A minibinder for an actinomycete DUF7660 protein

Let's begin with the surface the binder covers. Our target is a DUF7660 domain-containing protein from Actinomycetes, and the site combines a long N-terminal loop, nonpolar side chains on helices, and the C-terminal tail, with acidic residues scattered among them.

Here is the target: MAWETGRFADISVRTVEQVRSQGDLADVVRCMRADLQGSGQREWENATLDRFLDALAAVAEGRTEVGKPTWSTVAELLVAATGYE

And here is the starting design, a 75-residue minibinder that faces the site with its strands: MDIVKEIESRGLSVDALKVGNITLMRAENKKGTKRLNIQIKNGEVRLKLQSESGDRKEKVTKYSESLILEYIDLV

Computed backbone of the complex, before any changes:
Amino acid sequence: MAWETGRFADISVRTVEQVRSQGDLADVVRCMRADLQGSGQREWENATLDRFLDALAAVAEGRTEVGKPTWSTVAELLVAATGYE
Amino acid sequence: MDIVKEIESRGLSVDALKVGNITLMRAENKKGTKRLNIQIKNGEVRLKLQSESGDRKEKVTKYSESLILEYIDLV
Repeated sequence: MAWETGRFADISVRTVEQVRSQGDLADVVRCMRADLQGSGQREWENATLDRFLDALAAVAEGRTEVGKPTWSTVAELLVAATGYE
Repeated sequence: MDIVKEIESRGLSVDALKVGNITLMRAENKKGTKRLNIQIKNGEVRLKLQSESGDRKEKVTKYSESLILEYIDLV
């Protein structure tokens, strides 16, 4: 039985919080792709491009935090978009 | 209530991601036989529990600490 949990991408929150550069961000994205190629295809809430982009717009729009976005902020948005519904 | 601490106190694994007013959590029991996904936004909570047998329990409702604890205790 495949898990259909509607989970966000299997990237540890600590890893996301430690993103400090464009290179770190690219590494996170590569890990997301690897997860999608594995169990994420069935387990992510948003495993198609259309759903992912829709969710990404929604989580980005919902961010109302003051202060400048950082590389970690971008990583958070990307990972959240995989699980947001 | 600190939902992450409640989940951890029961020996469950948890990852929680907070982006603006949205909180996403995933929890799993030690055996890997049950998983819980939680989304909190705008005073609502979405709870999805699934066992490895495929049984599912789902609720979308107004934020309720007792309901969240009820689902955590089923993992």

Every structure and every change in binding you will meet comes from computation, with nothing measured at the bench. Each candidate is built on the best design so far and compared with it.

We start with L17Q. If you make this mutation, predicted binding drops sharply. Leu17, on the binder's first strand, lies against the target's Phe8, Glu76, Val79 and Ala80, and with glutamine there the binder cannot be placed reliably. A polar amide probably suits this largely greasy patch poorly. We keep leucine.

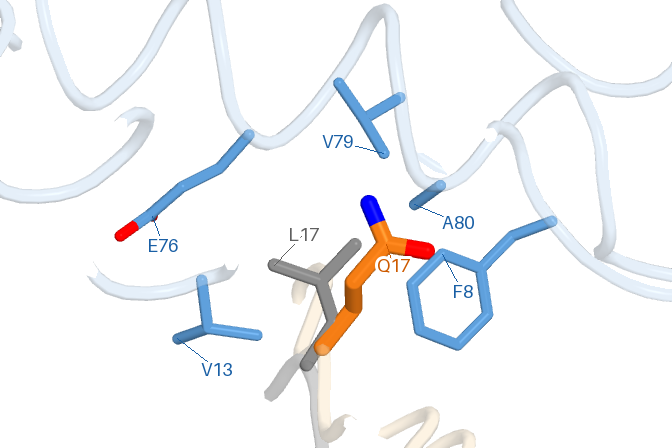
L17Q overlaid on the earlier design's pose, with the old side chain in gray, the new one in orange, and target Phe8, Val13, Glu76, Val79 and Ala80 in blue. In every panel, a dashed line is a polar contact in that particular model; only those that persist from model to model count as bonds in the text.

Next come R26K and K41M. Put simply, the pair is predicted to make the binder stick less tightly. On the binder's second strand, Arg26 forms a salt bridge with target Asp10 and hydrogen bonds to the backbone of Phe8 and Ala9; lysine turns instead to the target's Gly6, Gly83 and Glu85. On the third strand, Lys41 hydrogen-bonds to target Tyr84, while methionine rests against target Gly62. Either change could be responsible, and neither is kept.

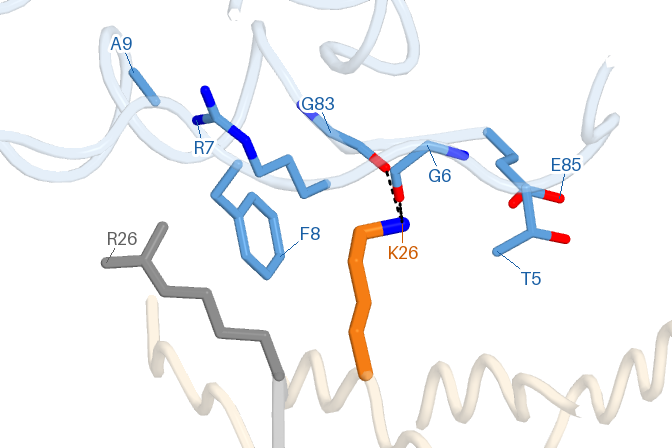
R26K among target Gly6, Arg7, Phe8, Ala9, Gly83 and Glu85.

With R35I, the binder's computed affinity falls. Arg35, on its third strand, touches target Trp3 and pairs with Glu43, although it sits near the target's positive Arg7. Isoleucine reaches Trp3 and Thr5 but cannot form the salt bridge, and binder Arg26 loses hydrogen bonds to the target backbone. Those losses seem to outweigh any relief from repulsion.

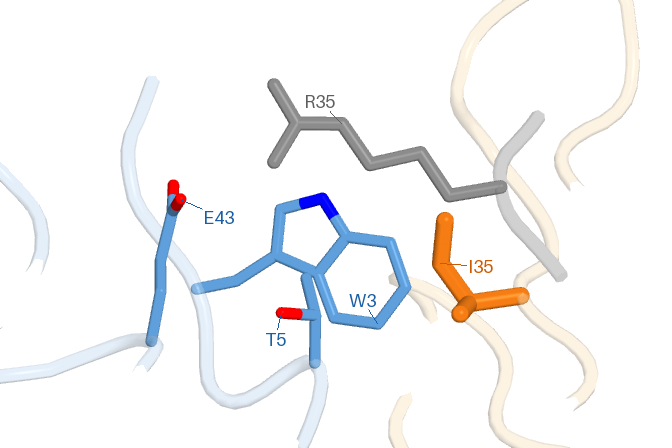
R35I beside target Trp3, Thr5 and Glu43.

After T33V and R35K, the binder is expected to hold on more tightly than the best design so far. Its Lys35 keeps the target's Trp3 and Glu43 as partners and adds Thr5, and neither it nor binder Arg26 now crowds the charge of target Arg7. Binder position 33, in a loop, only grazes Trp3 either way. Keeping the salt bridge with less repulsion is a plausible explanation, though the mutations are not tested separately. We carry both forward.

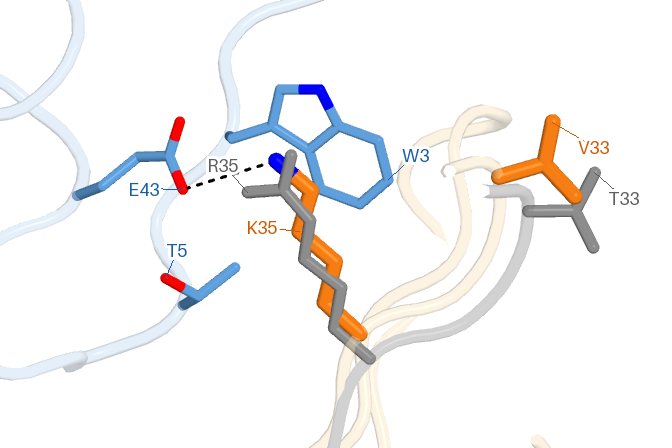
R35K and T33V with target Trp3, Thr5 and Glu43.

When you put A16M into the binder, modelled affinity falls. This first-strand position only brushes target Val13, as alanine or as methionine. Farther away, binder Lys35 loses target Thr5, and binder Arg26 again approaches the charge of target Arg7. The cost may be indirect, since the local contacts do not explain it.

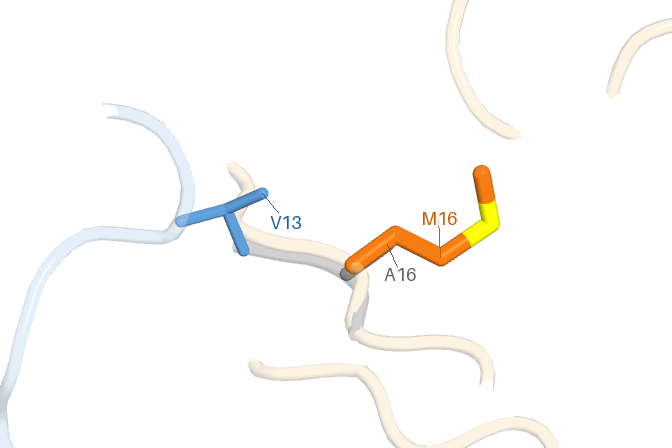
A16M near target Val13.

Predicted binding after D15E and I22V is better than that of the best design so far. On the binder's first strand, the longer Glu15 keeps contact with target Val13, hydrogen-bonds to its backbone and reaches Ser12. On the second, Val22 touches target Tyr84 but gives up Val59. Meanwhile, binder Val19 picks up the target's Val59 and Leu77, and binder Leu17 gains Val13. Extra reach, a closer fit of the first strand, or both may be helping. Both mutations stay.

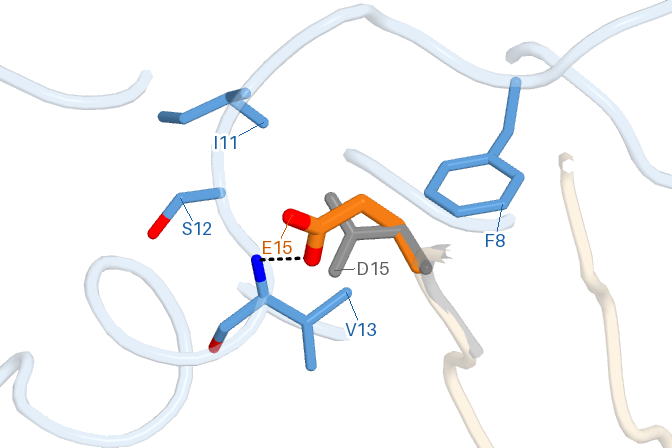
D15E alongside target Phe8, Ile11, Ser12 and Val13.

If you now make L24K and S53I, computed binding goes down steeply, and no dependable arrangement of the complex emerges. Leu24, on the binder's second strand, normally nestles against target Phe8, Ala80 and Gly83, whereas the binder's loop residue Ser53 hardly meets target Met1. Burying a charge in that nonpolar patch is the likelier culprit, but we cannot rule out S53I.

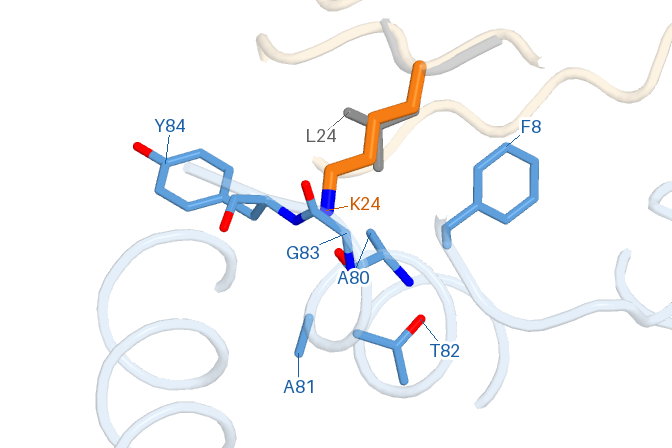
L24K overlaid on the earlier design's pose, with target Phe8, Ala80, Gly83 and Tyr84.

The next candidate carries A16F. In short, it makes the binder stick less tightly in the prediction. The ring only skims target Phe8 and Val13, while the binder's Glu15 and Leu17 lose packing against Val13, and Leu17 also loses target Glu76. Bulk here appears to unsettle the neighbours while offering little itself.

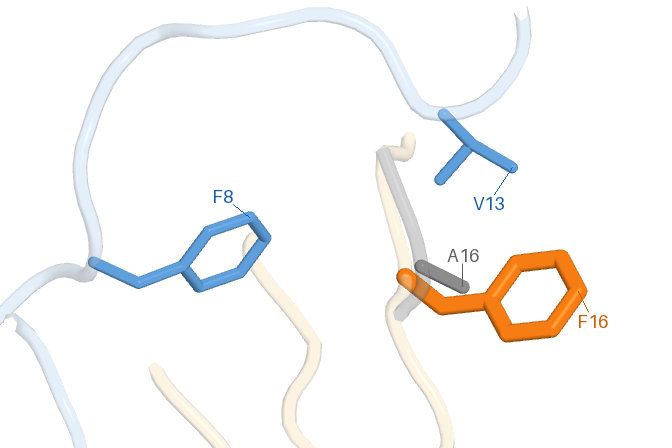
A16F near target Phe8 and Val13.

With L24F and R56V, expected affinity falls. Binder Phe24 retains leucine's partners and adds target Tyr84. On the fifth strand, Val56 touches target Glu4 and Thr5 but forfeits arginine's salt bridge to Glu4. The first strand also loses contacts with the target's Val13, Val59 and Glu76. The larger ring may shift the fit, or the missing charge may matter more.

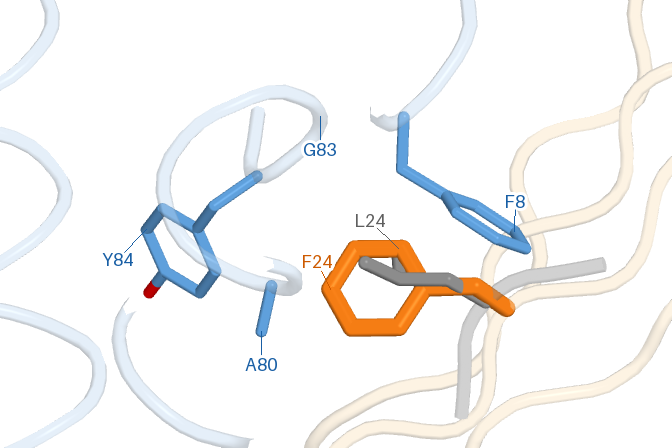
L24F with target Phe8, Ala80, Gly83 and Tyr84.

After A16Y and Q39N, the modelled binder holds on far more loosely than the best design so far. Its Tyr16 makes only glancing contact, and its neighbours lose the same packing as with phenylalanine. On the third strand, Gln39 lies against target Glu85 and bonds to its backbone; the shorter asparagine bonds to the backbone of target Gly83 instead. Disturbing both regions at once may account for the size of the drop.

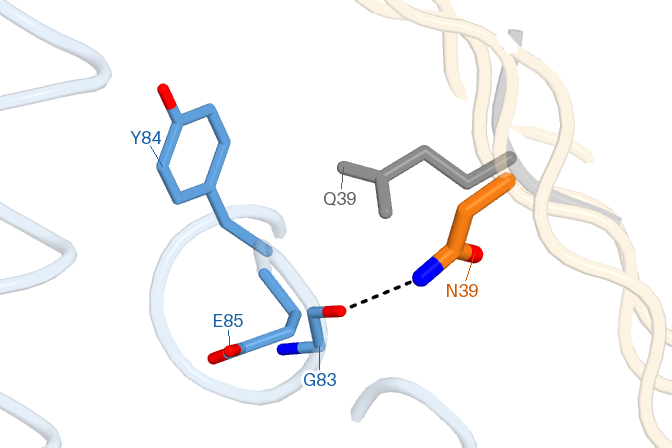
Q39N beside target Gly83, Tyr84 and Glu85.

When you introduce K35R and Q39M, predicted affinity falls. Binder Arg35 keeps the salt bridge to target Glu43, but loses Thr5 and again sits near Arg7. Binder Met39 lies against target Tyr84 and Glu85, yet cannot supply glutamine's hydrogen bond to the backbone. Either could contribute, and we keep neither.

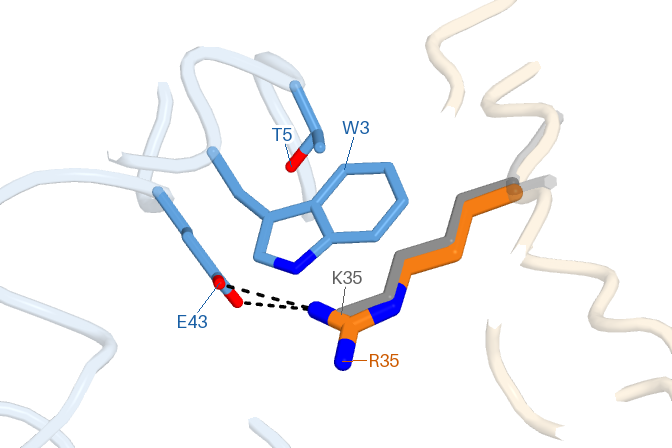
K35R with target Trp3, Thr5 and Glu43.

Computed binding after V22I and K48R is worse than that of the best design so far. Binder Ile22 regains target Val59, while binder Val19 loses Val59 and Leu77. That reverses the earlier exchange, suggesting that the smaller valine leaves Val19 room to settle. On the fourth strand, Lys48 pairs with target Glu45 and Glu85; arginine keeps the Glu45 bridge and touches Thr5, leaving Glu85 to binder Arg46. We cannot separate the two effects.

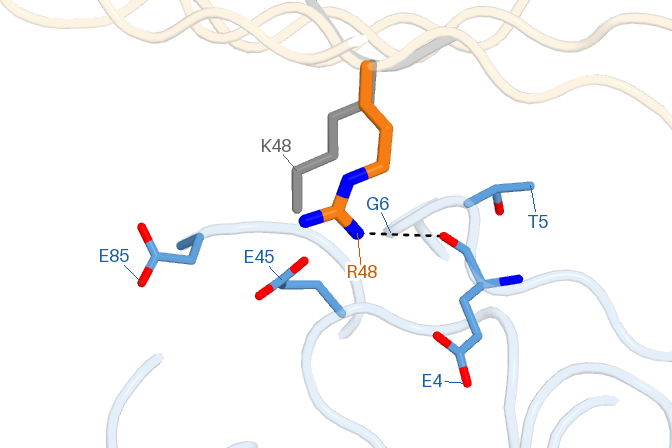
K48R among target Glu4, Thr5, Gly6, Glu45 and Glu85.

If you make E52I, predicted binding goes up. This binder loop position touches target Trp3 before and after, and a nonpolar side chain is probably better company for the indole ring than a carboxylate. The binder's third strand adjusts too: Asn37 trades target Thr5 and Arg7 for a hydrogen bond to the Gly6 backbone, and Gln39 gains target Tyr84 and a bond to the Gly83 backbone. We carry E52I forward.

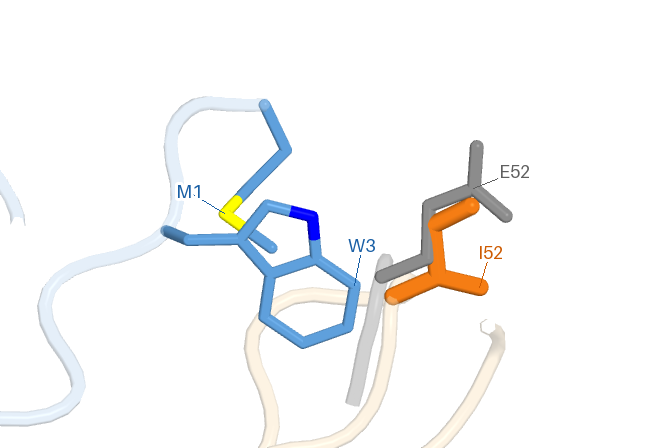
E52I beside target Met1 and Trp3.

Now take K18T. Put simply, the binder is expected to stick about as before. Neither side chain at this first-strand position makes a lasting contact with the target, which fits the lack of effect. The best design so far keeps its lysine.

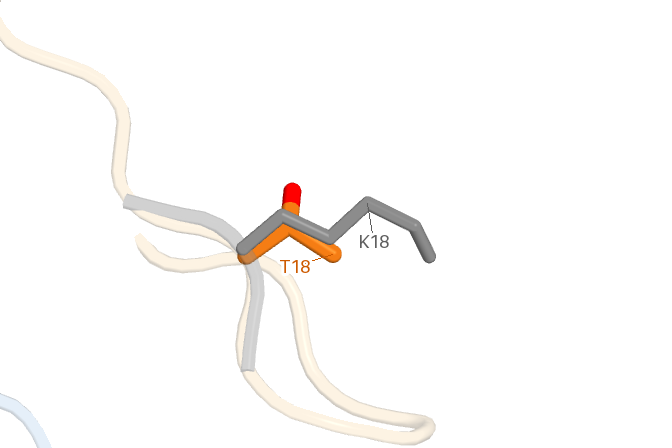
K18T, with no target residue close enough to be drawn.

With M25Y and R26Y, modelled affinity plunges, and the binder's placement becomes uncertain. On its second strand, Met25 scarcely reaches target Phe8. Arg26, however, rests against the target's Arg7 and Phe8, bonds to the backbone of Ala9 and Ile11, and pairs with Asp10. Tyrosine cannot reproduce that charged network, which is the likely problem, though M25Y may add to it.

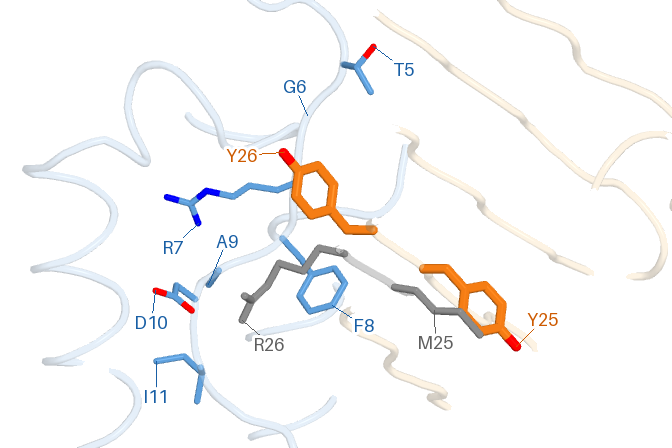
R26Y and M25Y along the target's loop from Thr5 to Ile11.

After A16Y and K35Y, the binder is predicted to hold on much more loosely than the best design so far. There is no trustworthy complex to inspect, so we reason from the old contacts. Tyrosine cannot replace the salt bridge from binder Lys35 to target Glu43, and bulk at binder position 16 has accompanied a loss each time. Both mutations may contribute.

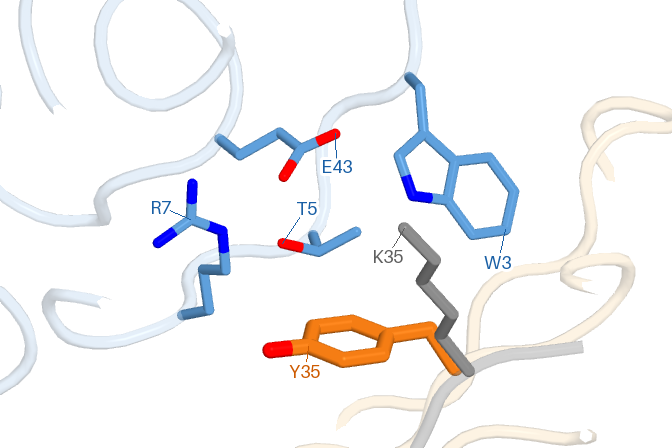
K35Y with target Trp3, Thr5, Arg7 and Glu43.

The best design overall therefore carries D15E, I22V, T33V, R35K and E52I. Its predicted binding is far better than that of the starting design, and its interface is modelled with confidence.

Here is its sequence: MDIVKEIESRGLSVEALKVGNVTLMRAENKKGVKKLNIQIKNGEVRLKLQSISGDRKEKVTKYSESLILEYIDLV

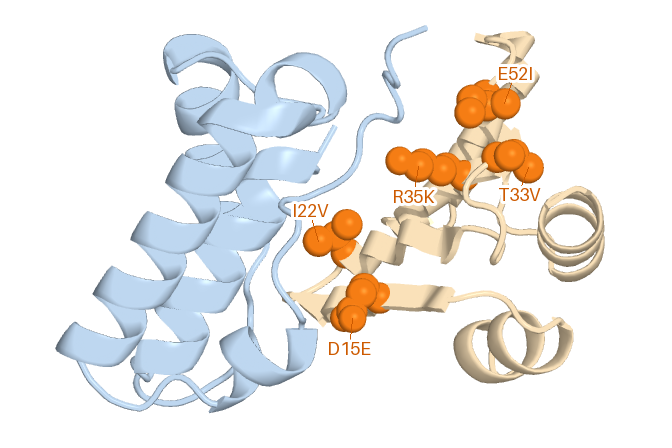
The whole final complex, with the target in pale blue, the binder in pale orange, and the side chains that differ from the start as orange spheres.

So what does this target want? The predictions favor modest nonpolar side chains at binder positions 17, 19, 22 and 24, covering the target's Phe8, its helical patch around Ala80, and Tyr84. They also favor isoleucine at binder position 52, against target Trp3.

Around that core, they favor polar side chains matched to their partners, though much of this evidence comes from paired mutations. Binder Arg26 serves target Asp10 and the nearby backbone, binder Glu15 and Gln39 reach the backbone at target Val13 and the tail, and the binder's Lys35, Lys48 and Arg56 meet the target's Glu43, Glu45 and Glu4, respectively. The predictions argue against polar or charged groups in the nonpolar core, bulky replacements for the binder's Ala16, and trading a salt bridge or backbone hydrogen bond for a little extra packing.